# Shaping a minibinder to a sea star gamma-glutamylcyclotransferase family protein

This site poses a problem of polar chemistry. Its helices and loops are rich in arginine, lysine, glutamine and asparagine, with nonpolar side chains scattered among them. A binder that covers such groups strips away their water and has to offer something in return.

The target is a gamma-glutamylcyclotransferase family protein from Asteroidea, possibly a single domain of it: MAAFHRLFVYGTLKRGQPNAEQFGPKNGVANYIGQARTVQKWPLVIASQCNIPYLLDREGIGNNIIGEIYEVDDKMLQHCDVFESCPQYYQRTTIQVQLIEDSAGSKVEGNIDDIFVYVLRDFKDFMLELPQYECYDSCGPHGLTYRSRYERLREYANHRLEVMKEKA

The starting design is a 79-residue minibinder: MYKVTLKLSEPVTIESSIALRGVKLISQDGKEFIYEVDAISVTEDFVKNLVENLLDAIIDNSVDPEIIPEIESYEFEEV

The two are predicted to dock like this:
Amino acid sequence: MAAFHRLFVYGTLKRGQPNAEQFGPKNGVANYIGQARTVQKWPLVIASQCNIPYLLDREGIGNNIIGEIYEVDDKMLQHCDVFESCPQYYQRTTIQVQLIEDSAGSKVEGNIDDIFVYVLRDFKDFMLELPQYECYDSCGPHGLTYRSRYERLREYANHRLEVMKEKA
Amino acid sequence: MYKVTLKLSEPVTIESSIALRGVKLISQDGKEFIYEVDAISVTEDFVKNLVENLLDAIIDNSVDPEIIPEIESYEFEEV
């Protein structure tokens, strides 16, 4: 039996969001399980010239984040690690989530204690002063529509430096 | 296991290792960077994401921040 992992996604990988196609069958297996909310509070912000959603690794502040659960195989997990530049950029860690809905949209109960999530651990202080969200939508009322790295020619190579702490 | 060779548009020197999961820098020589990559399989999307991440890591760790190279070519070879 192939090993499967549960992954909580809160940003551009969600259904209907700009990078949802990364979960396509050519990259591995990704089964949509449903919606969930984080048990602990986390800061979810939108930053950089690419308007990227970041879940900041500062547990206990911000909001209880609404996101989606996927069940992924090892191939898809490796694909996501590469997509997220892990661990250089995002770190993959575990958090606790409370289930909201299953894949059919029916309300469900229960918690998952150790679900994978990608967080930004090493970020500049201004990030915590940005508006914080409960649920990400690229086309939401914030007006910060996601822009891929291919849509920002001048600063393509440096967008990550806008948010990460400077090296010592 | 794959050997990945990047050819850059400009020579770049980096001082530190790149911290990407399953990726090890084997050599750097001017415009040429060679990595060992532990991948289950390589798809078009995987290759695109990896190559872009390797370039970003090179730029982030460059001794001269004024040099902004581009990928001139790359090659994946299963070993």

Every structure and binding outcome described here is computed rather than measured. Each variant is built on, and compared with, the best design so far, called the incumbent.

## A19L/L50H

The A19L/L50H variant is expected to be a weaker binder than the starting design. The binder's loop residue Ala19 makes a backbone-to-backbone hydrogen bond with target Gln88, while its helical Leu50 grazes target Val82. The variant has no reliable pose, so loop crowding and a polar ring beside valine are only possible explanations.

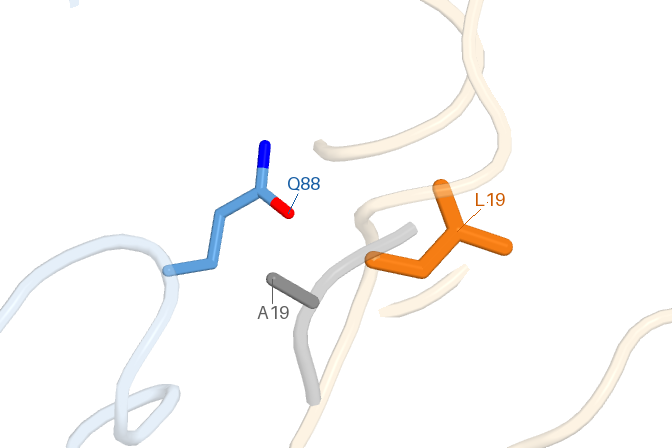
A19L near target Gln88, overlaid on the earlier pose, with the old side chain gray, the new one orange and target residues blue. Dashes in these pictures mark polar contacts in a single prediction; only those that persist from model to model count as bonds in the text.

## L20R/N61R

Combining L20R with N61R is predicted to diminish binding. Originally, the binder's loop residue Leu20 rests against target Ser85, and its helical Asn61 hydrogen-bonds to target Lys167. The variant cannot be placed confidently. Added positive charge may suit this basic site poorly, but neither replacement is isolated.

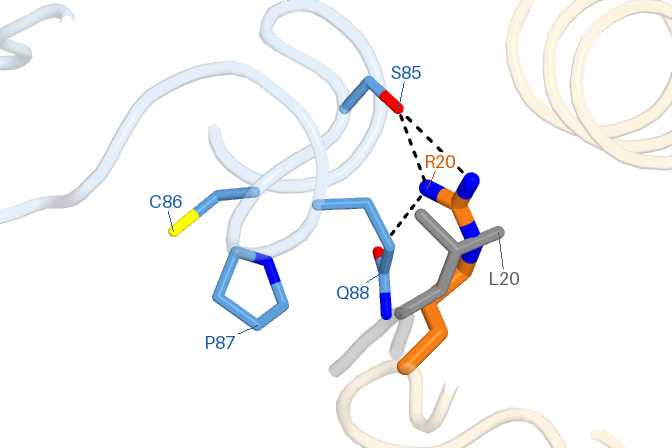
L20R with target Ser85, Cys86, Pro87 and Gln88.

## T43S

T43S outperforms the incumbent in silico and takes its place. This binder loop position hydrogen-bonds to target Asn27 as either threonine or serine. Nearby, binder Phe46 gains packing with target His79 and binder Lys48 a hydrogen bond to target Tyr150. Removing the methyl group may let the adjoining helix settle differently.

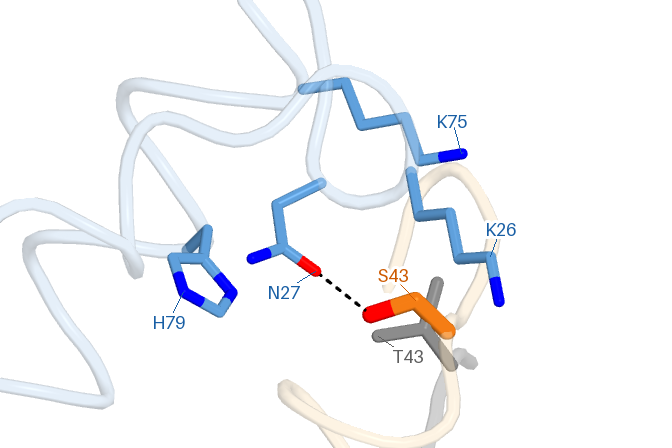
T43S with target Lys26, Asn27, Lys75 and His79.

## N53Y

N53Y is predicted to be severely damaging. On the binder's helix, Asn53 hydrogen-bonds to the backbone of target Val82 and Phe83, and also to Ser85 and Arg160. Tyrosine trades these bonds for packing against Ser85 and Gln88, while binder Ala19 loses its bonds to Gln88. The ring probably cannot fit where a compact amide does.

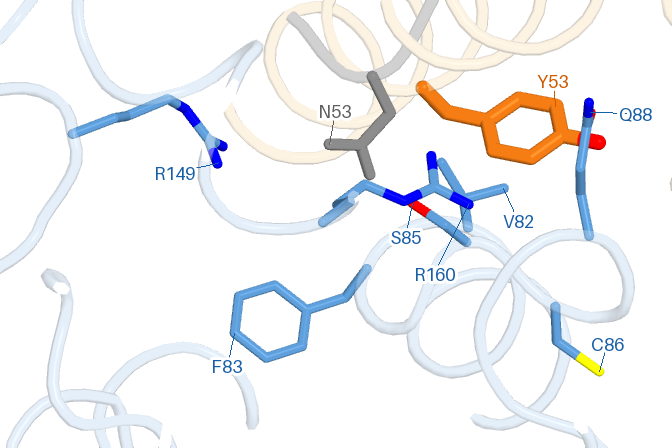
N53Y with target Val82, Phe83, Ser85, Gln88 and Arg160.

## F46L

With F46L, the design underperforms in silico. The binder's helical Phe46 lies against target Gln78, His79 and Val82; leucine retains the latter two but loses Gln78. A broad aromatic face seems to cover this target helix better.

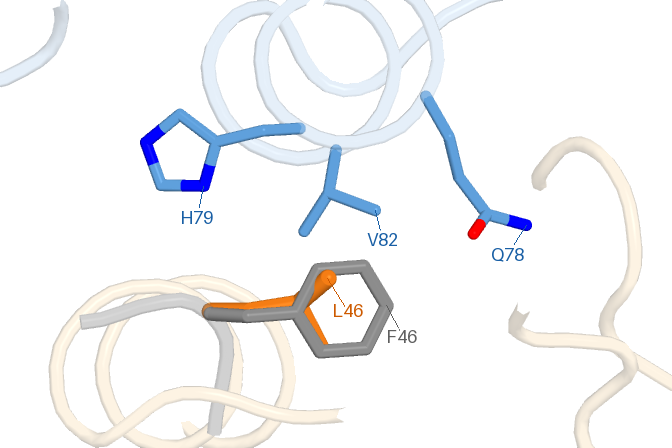
F46L with target Gln78, His79 and Val82.

## A19G

A19G is predicted to boost binding greatly, and it joins T43S in the incumbent. Glycine gives up alanine's packing against target Gln88 but keeps the backbone-to-backbone bond. Binder Ile18 and Ala57 now contact Gln88, although binder Asn53 loses its bonds to target Ser85 and Arg160. Glycine's small size and conformational freedom may allow a closer fit around Gln88.

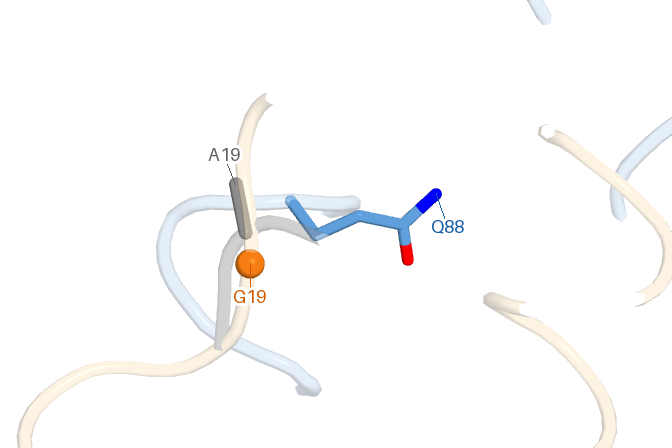
A19G with target Gln88.

## G19P/I40L

The G19P/I40L variant is expected to be a much weaker binder. In the binder's loops, Pro19 keeps the backbone bond to target Gln88 and adds packing there, while Leu40 keeps isoleucine's contacts with target Asp74 and Gln78 and adds Lys75. Binder Ala57 loses Gln88. Proline's rigidity may undo what glycine allows, but these modest contact changes do not explain so large a drop.

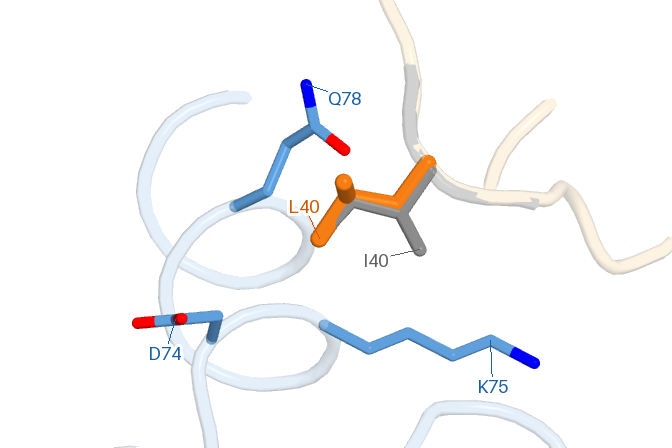
I40L with target Asp74, Lys75 and Gln78.

## D56Y

D56Y is predicted to be tolerated, with no clear change, and is not kept. The binder's helical Asp56 forms a salt bridge with target Arg149 and touches Arg160. Tyrosine instead lies against target Ala157, His159 and Arg160, so the added packing may roughly repay the lost charge pairing.

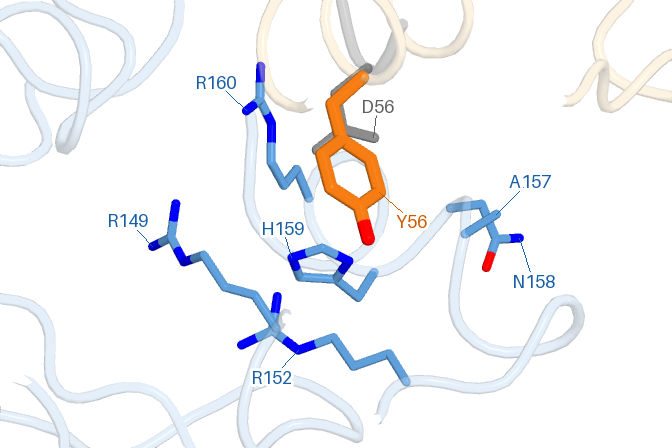
D56Y with target Arg149, Ala157, His159 and Arg160.

## K48M/E52D

Together, K48M and E52D are predicted to be damaging. On the binder's helix, Met48 touches target Tyr150 as lysine does, and Asp52 preserves glutamate's salt bridge to target Arg149 and hydrogen bond to Tyr150. Binder Asp45 loses packing with target Lys26, but other contacts appear, leaving the decline without a clear explanation.

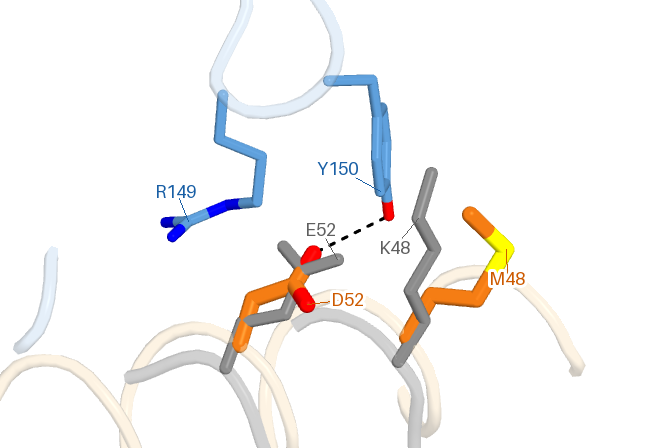
E52D and K48M with target Arg149 and Tyr150.

## E52D/N53Y

E52D/N53Y underperforms by a wide margin in silico. Binder Asp52 lacks glutamate's salt bridge to target Arg149. Binder Tyr53 gains a hydrogen bond to target Gln88 but again forfeits the backbone bonds to Val82 and Phe83, and binder Arg21 loses its backbone pairing with target Cys86. The earlier N53Y result makes tyrosine the likelier cause, though Asp52 may contribute.

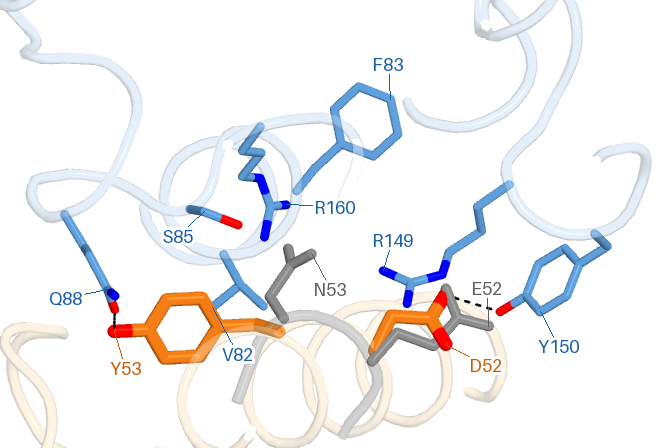
N53Y and E52D with target Val82, Phe83, Gln88 and Arg149.

## D56Y/A57V

The pair D56Y/A57V is predicted to be advantageous, and both replacements are carried forward. Binder Tyr56 gives up the salt bridge but spreads across target Arg149, Arg152, Ala157, His159 and Arg160. Next along the helix, Val57 touches target Gln88, as alanine does. Since D56Y alone is neutral, valine appears to make the difference, either through its larger surface or by helping to seat the tyrosine.

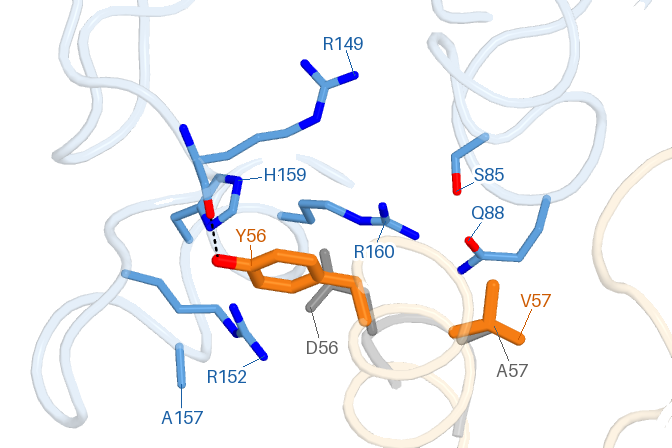
D56Y and A57V with target Gln88, Arg149, Arg152, Ala157, His159 and Arg160.

## D45E

D45E performs on a par with the incumbent in silico and is set aside. The binder's helical Asp45 hydrogen-bonds to target Asn27. The longer glutamate instead bonds to target Gln22, touches His79 and forms a salt bridge with Arg149, while binder Asn49 loses its bond to target Tyr150. The exchanges apparently cancel.

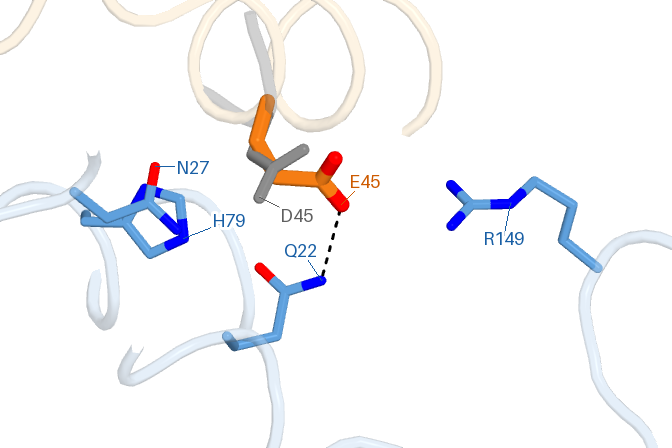
D45E with target Gln22, Asn27, His79 and Arg149.

## A39M/E70S

A39M/E70S is expected to be a weaker binder. In the binder's loops, Met39 packs against target Gln78, which alanine only brushes, and position 70 stays marginal to target Arg154. Binder Phe46 loses Gln78, and binder Asp60 loses its salt bridge to target Arg160. Methionine may compete with phenylalanine, but removing an acid near Arg154 could also matter.

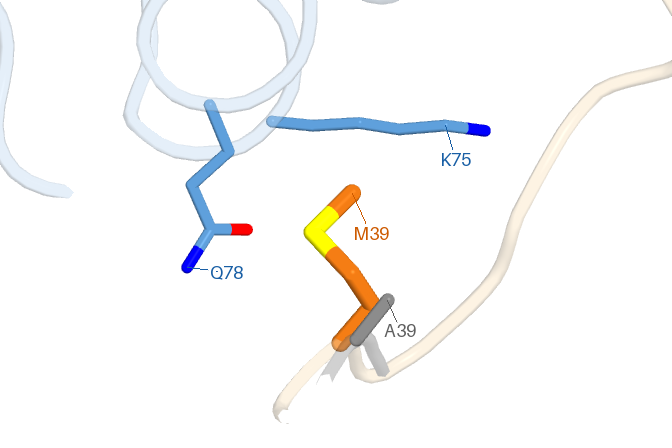
A39M with target Lys75 and Gln78.

## N53E

N53E is predicted to diminish binding sharply. Binder Glu53 gains salt bridges to target Arg149 and Arg160 and a hydrogen bond to Ser85, yet loses asparagine's bonds to the Val82 and Phe83 backbone. A carboxylate cannot donate hydrogen bonds to backbone carbonyls as an amide can. Tyrosine loses the same bonds, suggesting that they matter more than added packing or charge pairing.

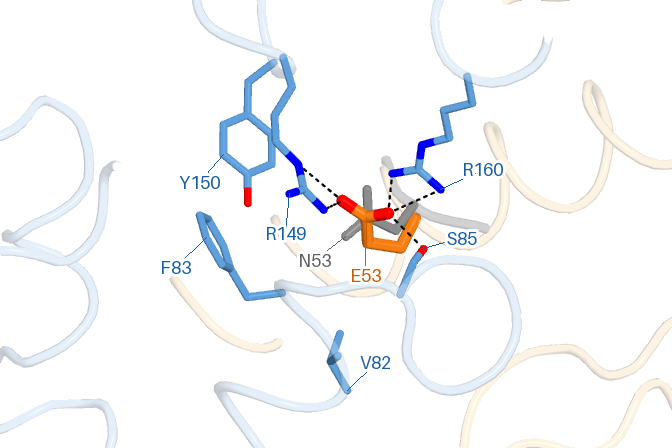
N53E with target Val82, Phe83, Ser85, Arg149 and Arg160.

## L20K/I68V

The L20K/I68V variant falls far below the incumbent in silico. Beforehand, binder Leu20 contacts target Ser85, and binder loop residue Ile68 touches target Ala157 and bonds through its backbone to Arg154. No dependable pose emerges. The result echoes L20R/N61R and hints that positive charge is unwelcome at position 20, although neither variant tests that alone.

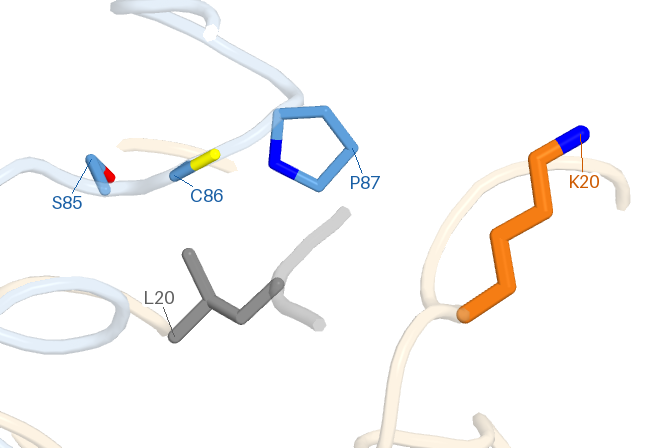
L20K, overlaid on the earlier pose, with target Ser85, Cys86 and Pro87.

## L50N

L50N is predicted to be highly damaging. The binder's helical Leu50 makes a nonpolar contact with target Val82, and the asparagine variant has no trustworthy pose. As with the earlier histidine, a polar group may suit this spot poorly, or it may disturb the binder's own fold.

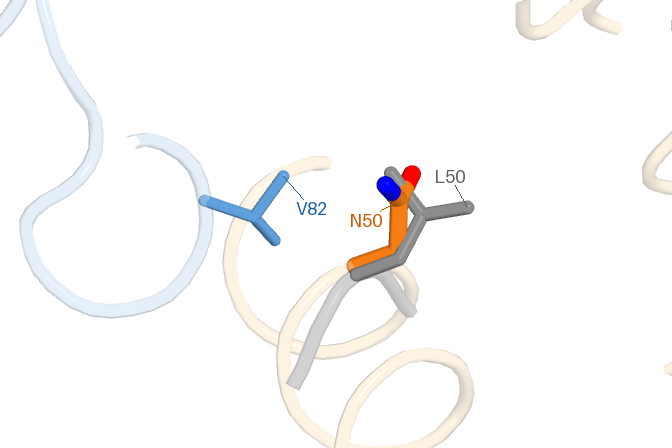
L50N with target Val82.

## What the predictions favor

The best design carries A19G/T43S/D56Y/A57V. It is expected to be a much stronger binder than the start, and its interface is modelled with confidence.

Its sequence is: MYKVTLKLSEPVTIESSIGLRGVKLISQDGKEFIYEVDAISVSEDFVKNLVENLLYVIIDNSVDPEIIPEIESYEFEEV

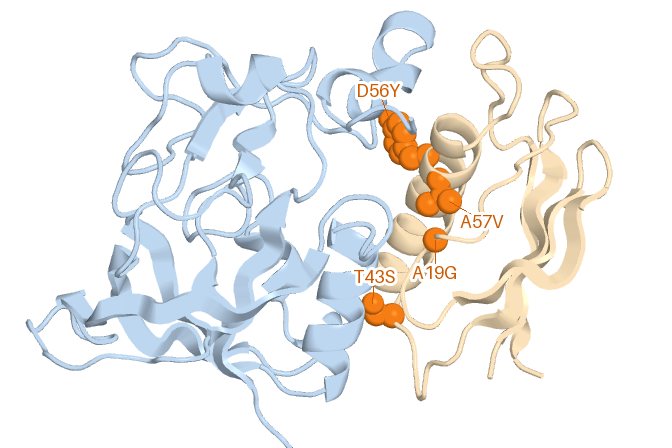
The final complex, with the target pale blue, the binder pale orange and side chains that differ from the start as orange spheres.

The predictions favor a binder helix that offers nonpolar surface to target Val82: an aromatic ring at position 46 and leucine at 50. Beside these, binder Asn53 supplies a compact amide for the backbone of target Val82 and Phe83. Further along, binder Tyr56 covers the arginine-rich patch and Val57 meets target Gln88, a benefit seen with the two together.

In the binder's loops, the models prefer glycine at 19 and serine at 43, both smaller than the originals. Gly19 and Arg21 pair with the backbone of target Gln88 and Cys86, with Leu20 between them against Ser85. Binder Arg21 and Asp60 also form salt bridges with target Asp81 and Arg160, while position 45 accepts either acid.

The computed results argue against tyrosine or glutamate at binder position 53, a polar side chain at 50 and leucine at 46. More tentatively, because they appear only in paired replacements, they disfavor leucine or proline at 19, positive charge at 20 and aspartate at 52. Overall, they favor preserving backbone hydrogen bonds and close nonpolar fit over adding bulk or salt bridges at their expense.